Antibody edits against a Devosia DUF6894 family protein

The starting design is an antibody Fv set against a DUF6894 family protein from Devosia, or possibly one domain of it. All structures and binding changes here are computed, and none is confirmed by measurement.

Target: MSVFYFDVVQNGDLEIDHVGIECRNIEHAQAEAQRAAMEMAMELGASELVLKIVVADQNYRQVLWLTIMIASGEIQPLAETRH

Starting design: VH: QVQLQQSDAELVKPGASVKISCKASGYTDPRDYMHWVKQKPEQGLEWIGYIDVYLGITKYNEKFKGKATLTADKSSSTAYMQLNSLTSEDSAVYFCKMVVGDYWGQGTTLTVSS VL: DIVMTQSQKFMSTSLGNRVSVTCKASQNVGKRLAWFQQKPGQSPKTLIYSASSRASGVPDRFTGSGSGTDFTLTINNVQSEDLAEYFCQQSKSLPVTFGGGTKLEIK

Co-folded model of the target and the binder:
Amino acid sequence: MSVFYFDVVQNGDLEIDHVGIECRNIEHAQAEAQRAAMEMAMELGASELVLKIVVADQNYRQVLWLTIMIASGEIQPLAETRH
Amino acid sequence: QVQLQQSDAELVKPGASVKISCKASGYTDPRDYMHWVKQKPEQGLEWIGYIDVYLGITKYNEKFKGKATLTADKSSSTAYMQLNSLTSEDSAVYFCKMVVGDYWGQGTTLTVSS
Amino acid sequence: DIVMTQSQKFMSTSLGNRVSVTCKASQNVGKRLAWFQQKPGQSPKTLIYSASSRASGVPDRFTGSGSGTDFTLTINNVQSEDLAEYFCQQSKSLPVTFGGGTKLEIK
């Protein structure tokens, strides 16, 4: 068991986790991040959303991240972000 | 610690394009996003968009889609904004702002003159 | 878009006084509200984030308050270096939007 910190970036705006959550291991911390991201995305209900969680260990070393993106609009050819 | 250095002022003709750079010194953080902001003289601030410097994911203010293109080079810690099809309405000071640490660049003045 | 309104465009005060700059959001932004200071010819500087948290290096005579739609930046014991324009900004919803600014003059 060790403490992991879950910093949230919502639409490019950072919120630092000063509290942390005790997790068995990094796999448990990843599962907690996934659950939290899905809950936040559902609550926001935005037509456009970029949500990122960056997980740090007890030494404040960043160990993983995940992101959820929501976009909507008229039906058209595939949106291109590749260069 | 972390400083944001923007490229020099530009004087350009209508119809041209310009690419403004914003170099961070010191580090790359996966939480970092770079915002770009426009300020015309005697006017307020207008948000152009942001880029996730780590992943390259972008979001634009609808007013600037097609006008601005945001990119980043993670290896050099430099973000870029390209402005296309310039008109006198694009004459302004442009700022970059890094999310981690709330650092602002010094601004880049763009003058579009015929 | 969320419209941020700073109803007073200009304010004038004397050294040592207390002033309050107000900002109203057209929709609930929670605490996702920041205050910036911009001196002539300079880039903006973050004073307050999350409605009430002071950024690093900001004197404690600057305080932010409010949540939801009504926000206030209070400057206590105004100093000559506080001559600047002050902007609010919401980041709850895209696009990010700024207030029109309030210019503080010191008599």
């Amino acid at each position: 068991m060790s403490v992991f910190y879950f910093d949230v970036v919502q639409n490019g705006d950072l919120e630092i986790d000063h509290v942390g959550i005790e997790c068995r291991n990094i796999e448990h911390a990843q599962a907690e991040a996934q659950r939290a991201a899905m809950e936040m995305a559902m609550e926001l209900g935005a037509s456009e959303l970029v949500l990122k969680i960056v997980v740090a260990d007890q030494n404040y070393r960043q160990v993983l991240w995940l992101t959820i993106m929501i976009a909507s609009g008229e039906i058209q050819p595939l949106a291109e972000t590749r260069h | 610690q972390v400083q944001l250095q923007q490229s020099d002022a530009e004087l350009v003709k209508p119809g041209a394009s310009v690419k403004i750079s914003c170099k961070a010194s010191g580090y790359t953080d996966p939480r970092d996003y770079m915002h770009w902001v426009k300020q015309k003289p005697e006017q307020g601030l207008e948000w152009i968009g942001y880029i996730d410097v780590y992943l390259g994911i972008t979001k634009y203010n609808e007013k600037f889609k097609g006008k601005a293109t945001l990119t980043a080079d993670k290896s050099s810690s430099t973000a870029y904004m390209q402005l296309n099809s310039l008109t006198s309405e694009d004459s302004a000071v442009y700022f970059c702002k890094m999310v981690v640490g709330d650092y602002w660049g010094q601004g880049t003045t763009l003058t579009v003159s015929s | 878009d969320i419209v941020m309104t700073q109803s007073q465009k200009f304010m004038s005060t004397s050294l040592g006084n207390r002033v309050s700059v107000t900002c109203k959001a057209s929709q609930n932004v929670g605490k996702r509200l920041a205050w910036f200071q911009q001196k002539p010819g300079q880039s903006p500087k973050t004073l307050i984030y999350s409605a009430s948290s002071r950024a690093s290096g900001v004197p404690d005579r600057f305080t932010g308050s409010g949540s939801g739609t009504d926000f206030t930046l209070t400057i206590n014991n105004v100093q000559s270096e506080d001559l600047a324009e002050y902007f609010c900004q919401q980041s709850k919803s895209l696009p990010v939007t700024f207030g029109g600014g309030t210019k503080l003059e010191i008599k």

Numbering is sequential along each chain. Both antibody chains gather around the target's N11–G12 turn and its flanking strands, while heavy CDR-H2 reaches across to target E48, V50, K52, W65 and M69. Each trial edits the incumbent, the best design so far.

Heavy V99, in CDR-H3, rests against target L14. Is heavy V99F likely to make the binder stickier? No, likely far less sticky. The variant has no dependable pose, perhaps because the ring is too bulky for this spot.

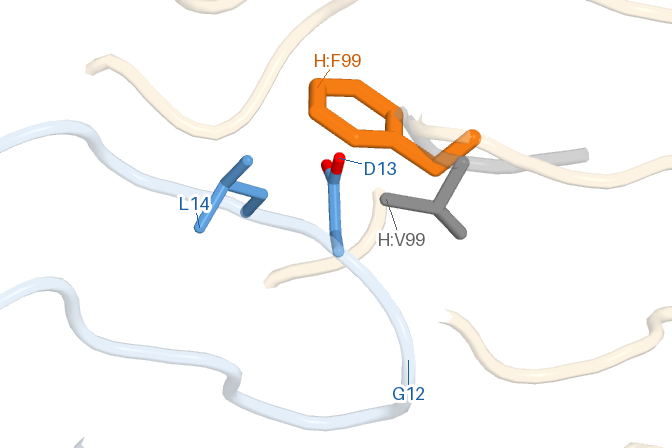
Heavy V99F near target G12, D13 and L14, with the old side chain gray, the new one orange and target residues blue. Throughout, dashed lines are the polar contacts of just the one model drawn; some don't hold up in repeat predictions, and the text doesn't count them.

Heavy P30 touches target V54 and Q62 and hydrogen-bonds through its backbone to K52, while heavy Y50 lies against the turn. With heavy P30Y+Y50D, is binding tightened or loosened? Greatly loosened, by the look of the prediction. No reliable placement emerges. Losing proline's rigidity or putting a charge against the turn could each be responsible.

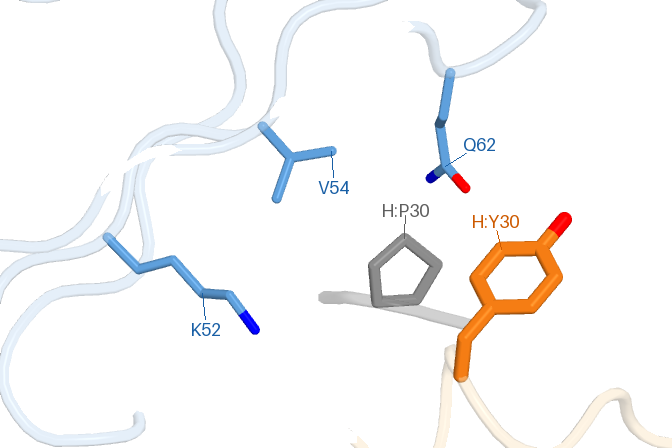
Heavy P30Y, overlaid on the earlier pose, with target K52, V54 and Q62.

Light L94, in CDR-L3, leans on target N11. Which way does binding move with light L94S? Sharply downward, in the model. The pose becomes uncertain, and serine may be too small and polar to replace leucine's cover over N11.

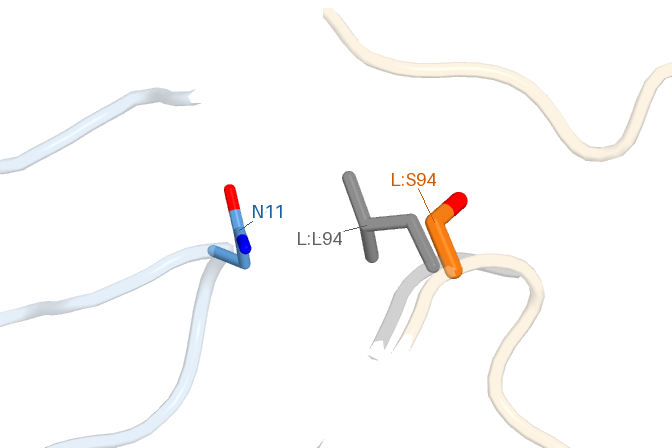
Light L94S beside target N11.

Heavy R31, in CDR-H1, forms a salt bridge with target D7 and lies along L14 and V54. Is binding preserved, improved or reduced following heavy R31S? Predicted to be much reduced. Serine hydrogen-bonds to target K52 and touches W65, while neighbouring heavy P30 loses K52 and Q62. New contacts elsewhere, such as heavy L55 with target T67, apparently cannot replace the long, charged side chain.

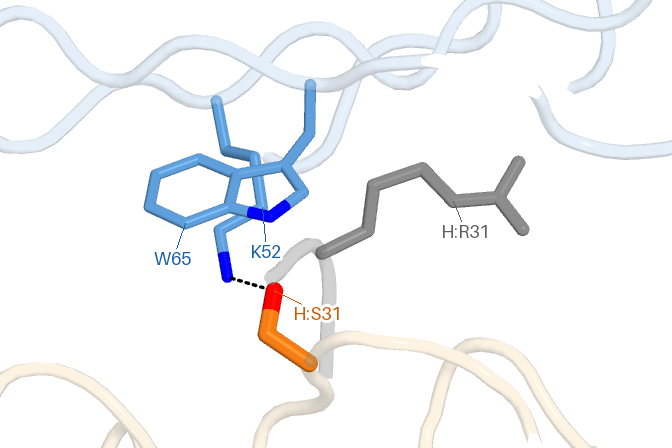
Heavy R31S with target K52 and W65, the old binder overlaid on the new pose.

Heavy Y33 covers target V9 and G12, and light S91 hydrogen-bonds to target D13. Does heavy Y33F + light S91E represent an improvement? No, a large predicted regression. No trustworthy pose results. Glutamate beside D13 could be repelled, though this trial cannot separate the edits.

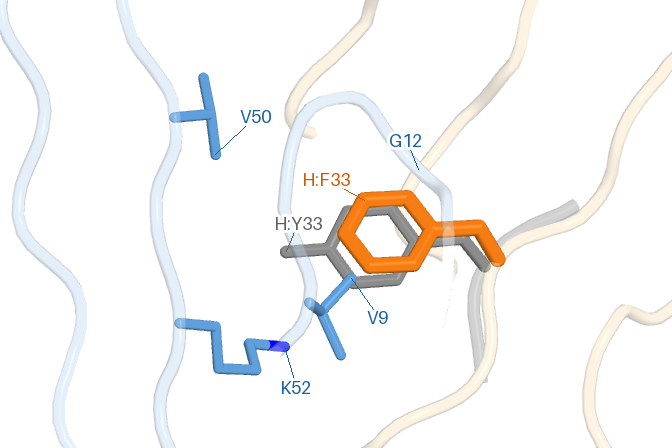
Heavy Y33F near target V9, G12, V50 and K52.

Heavy D52 pairs with target K52, while light R32 pairs with target D13 and E15 and hydrogen-bonds to Q10. Would heavy D52S + light R32Y hurt how the binder sticks? Yes, it is predicted to hurt badly. The model cannot place the variant with confidence. Both edits remove a charge that complements the target, so either could matter.

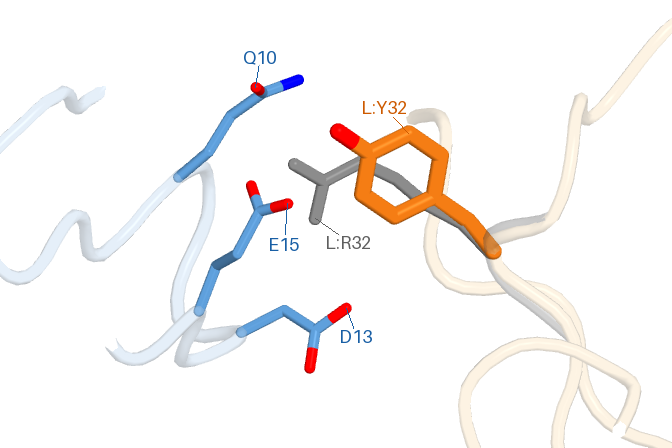
Light R32Y, overlaid on the earlier pose, with target Q10, D13 and E15.

Is heavy R31K, at the arginine that meets target D7, L14 and V54, likely to make the binder stickier? No, likely less sticky. Lysine keeps those contacts, salt bridge included, and adds a hydrogen bond to target Q62, so the contacts do not explain the decline. Arginine's broad, flat tip may fit this strand surface better.

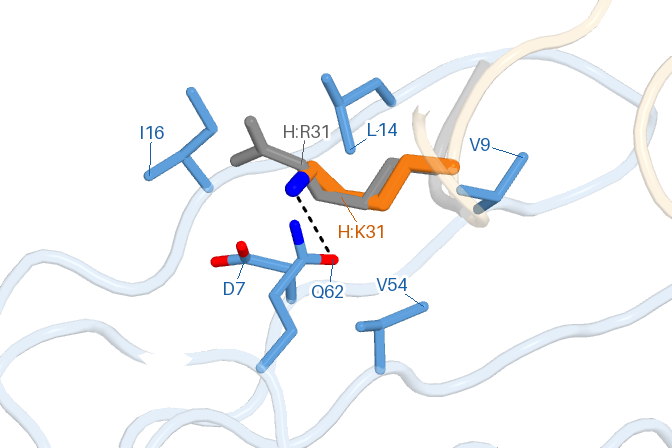
Heavy R31K among target D7, V9, L14, I16, V54 and Q62.

With light L94D, replacing the leucine against target N11, is binding tightened or loosened? The computation has it greatly loosened. No convincing pose is found. As with serine, a short polar side chain seems a poor substitute for a hydrophobic one.

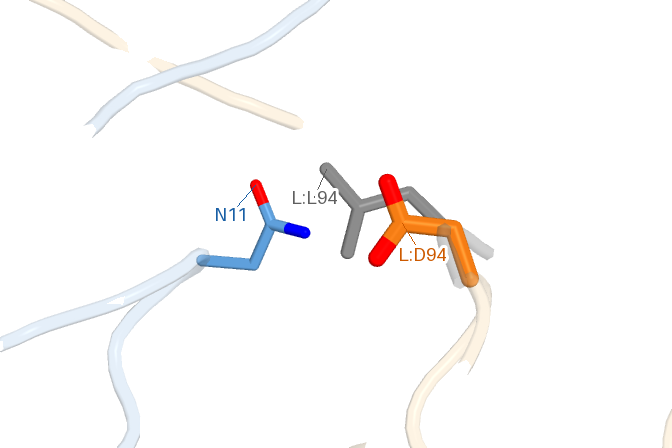
Light L94D beside target N11.

Light S91 both touches and hydrogen-bonds to target D13. Which way does binding go with light S91A? Steeply downward, as predicted, with the binder's position left in doubt. Alanine removes only the hydroxyl, which suggests that the bond to D13 matters.

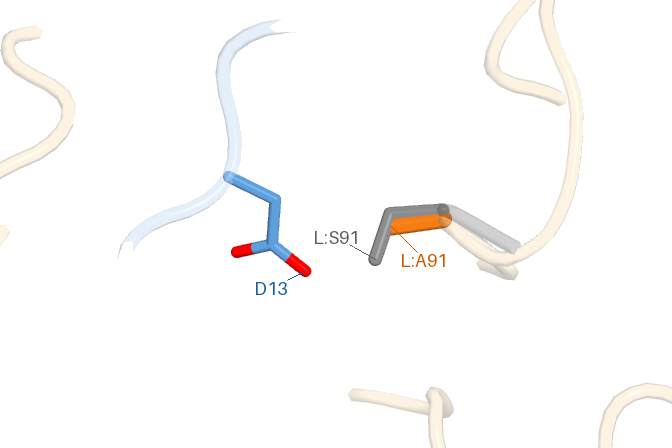
Light S91A, overlaid on the earlier pose, with target D13.

Heavy H35 hydrogen-bonds to the backbone of target G12, and light L94 adjoins target N11. Is binding preserved, improved or reduced following heavy H35L + light L94A? Heavily reduced, in the model. There is no firm pose to inspect. Leucine cannot make histidine's bond and alanine offers little cover, but their separate costs are unknown.

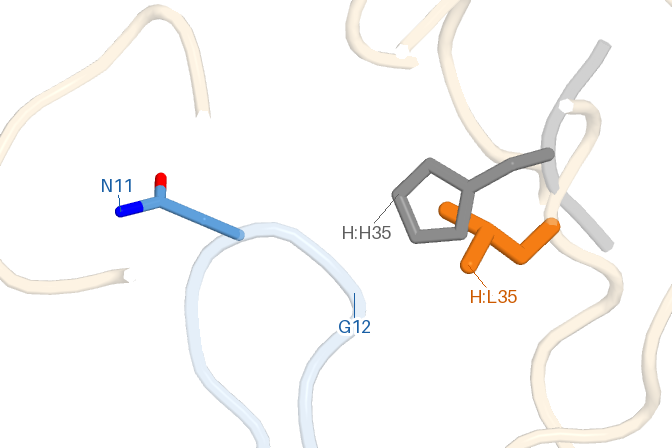
Heavy H35L near target N11 and G12.

Heavy Y50 touches target N11 and G12, while heavy D102, in CDR-H3, has no lasting target contact. Is heavy Y50H+D102H an improvement? Yes, a predicted improvement, and both edits enter the incumbent. Heavy H50 keeps N11 but leaves G12, and heavy H102 still makes no steady contact. Hydrogen bonds appear from heavy K59 to the target I70 backbone and from the light K92 backbone to target Q10. The smaller ring may let the turn settle, though this pair alone cannot assign credit.

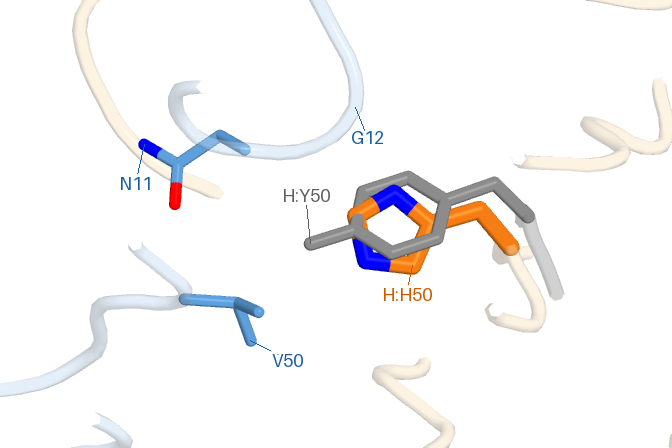
Heavy Y50H near target N11, G12 and V50.

Heavy V99 now touches target G12 as well as L14. Would heavy V99T hurt binding? No, it should actually help, by the prediction, and it is carried forward. Threonine keeps L14 and hydrogen-bonds to the G12 backbone, while the light S91 backbone gains a bond to target N11. A valine-like shape with a hydroxyl seems to suit the exposed backbone of the turn.

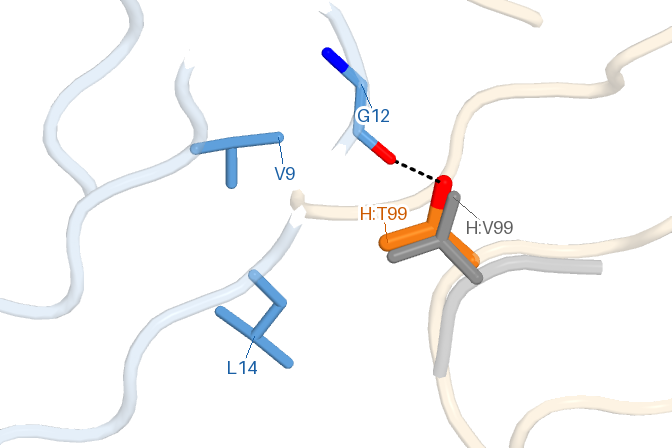
Heavy V99T near target V9, G12 and L14.

Light L94 now meets target N11 and E48. Is light L94Q likely to make the binder stickier? No, likely much less sticky. Glutamine hydrogen-bonds to N11 but gives up E48. Light S91 loses its backbone bond to N11, and heavy K59 loses target M69. Leucine's nonpolar bulk appears to be worth more than an added polar bond.

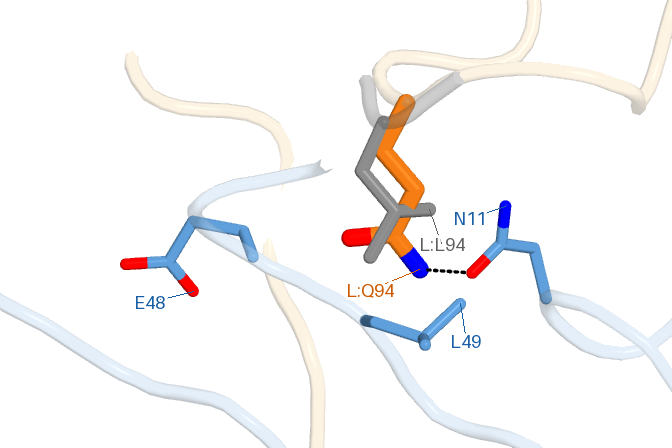
Light L94Q near target N11, E48 and L49.

Heavy Y33 lies over target V9, G12 and V50. With heavy Y33F alone, is binding tightened or loosened? Tightened, by the look of the model, and the edit joins the incumbent. The contacts are unchanged, but this nonpolar patch may prefer a ring without a hydroxyl. That casts suspicion on light S91E in the earlier pairing, although the background has since changed.

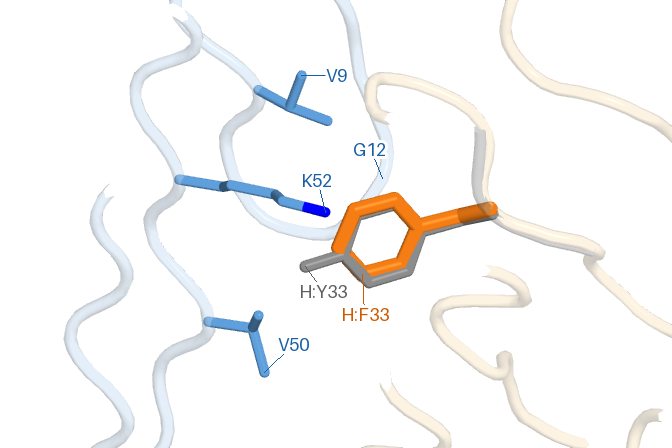
Heavy Y33F with target V9, G12, V50 and K52.

Heavy H50 now touches target N11 and hydrogen-bonds to its backbone. Which way does binding move with heavy H50Y? Far downward, in the prediction. Tyrosine bonds to N11 and also reaches target G12 and V50, but the backbone bond is gone. Histidine thus matters in this background, probably through its size and that bond. Heavy D102H remains untested alone.

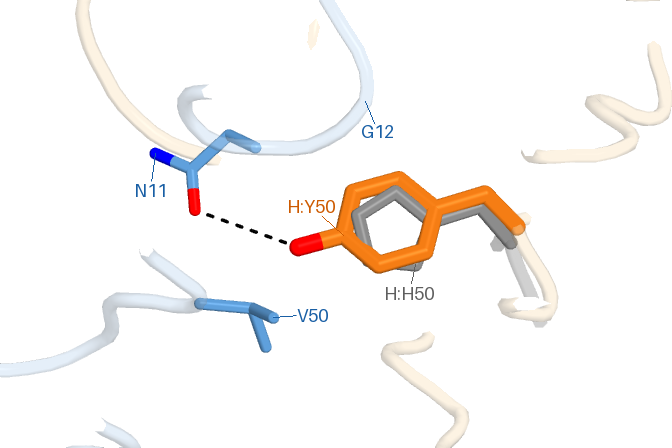
Heavy H50Y near target N11, G12 and V50.

Heavy L55 rests on target W65, and heavy T99 holds the target G12 backbone and L14. Is binding preserved, improved or reduced following heavy L55F+T99S? Predicted to be greatly reduced. Phenylalanine keeps W65 and adds target K52, while serine only grazes G12. Threonine's methyl may help position its hydroxyl, but either edit could cause the drop.

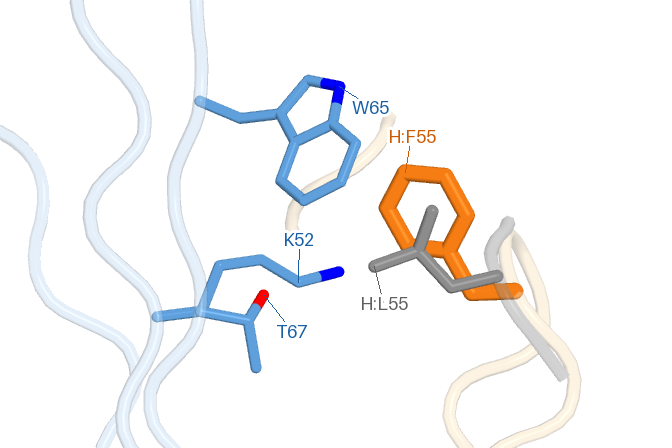
Heavy L55F near target K52, W65 and T67.

Does heavy L55F alone, replacing the leucine on target W65, represent an improvement? No, a large computed regression. The ring again touches target K52 and W65, and may crowd the lysine that pairs with heavy D52. This edit suffices for a steep decline, leaving the effect of heavy T99S unresolved.

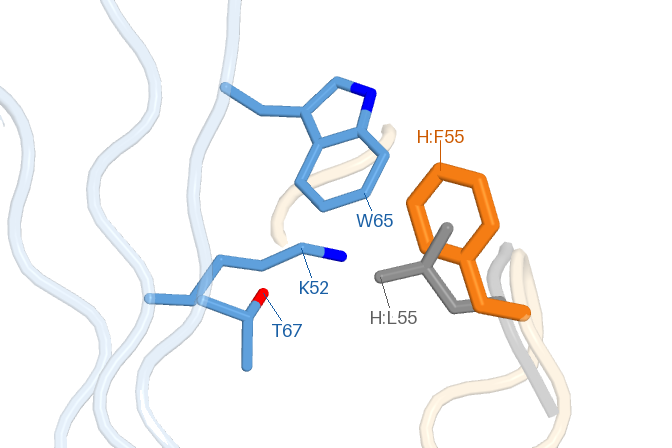
Heavy L55F with target K52, W65 and T67.

Heavy H35 and T99 both hydrogen-bond to the target G12 backbone. Would heavy H35E+T99Y hurt binding? Yes, it is predicted to hurt severely. No credible pose remains. An acid beside the turn and another large ring at heavy 99 are both plausible causes.

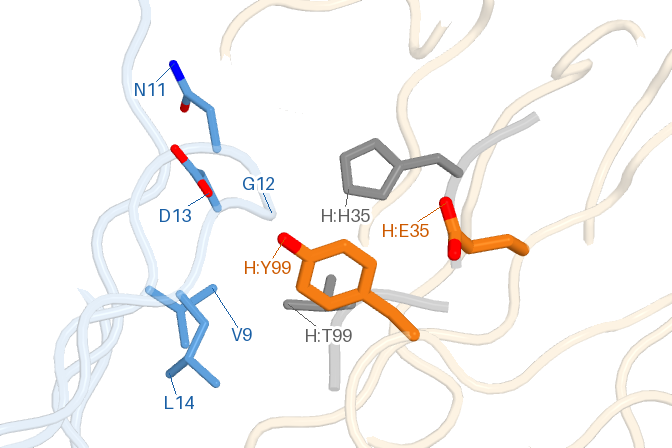
Heavy H35E+T99Y around target V9, N11, G12, D13 and L14.

The best design overall carries heavy Y33F+Y50H+V99T+D102H. It has a confidently modelled interface and is predicted to bind far better than the start.

Final design: VH: QVQLQQSDAELVKPGASVKISCKASGYTDPRDFMHWVKQKPEQGLEWIGHIDVYLGITKYNEKFKGKATLTADKSSSTAYMQLNSLTSEDSAVYFCKMTVGHYWGQGTTLTVSS VL: DIVMTQSQKFMSTSLGNRVSVTCKASQNVGKRLAWFQQKPGQSPKTLIYSASSRASGVPDRFTGSGSGTDFTLTINNVQSEDLAEYFCQQSKSLPVTFGGGTKLEIK

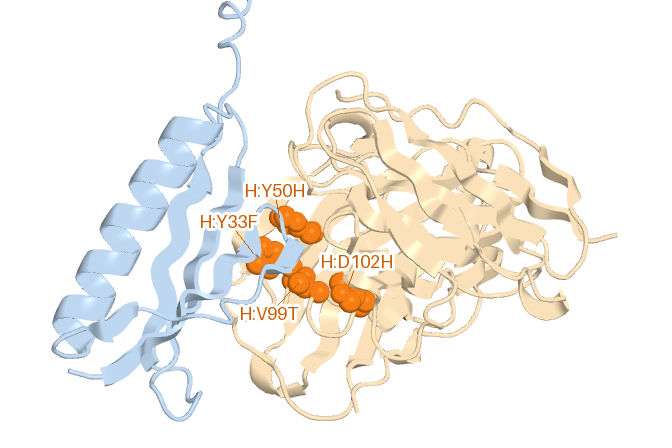
The final complex, with the target pale blue, the binder pale orange and side chains that differ from the start as orange spheres.

The predictions favor compact hydrogen-bonding side chains around the target's N11–G12 turn: histidine at heavy 50, threonine at heavy 99 and, for target D13, serine at light 91. They favor nonpolar cover alongside, with phenylalanine at heavy 33 over target V9 and V50, leucine at light 94 against N11 and E48, and leucine at heavy 55 on W65. For target D7, they prefer arginine at heavy 31, even over lysine.

Heavy P30, H35 and D52 and light R32 also carry the modelled interface and look worth keeping, though they were changed only in pairs. The predictions disfavor larger rings at heavy 50, 55 and 99, polar replacements at light 94, and losing the hydroxyl at light 91. Extra contacts alone do not make a better predicted binder.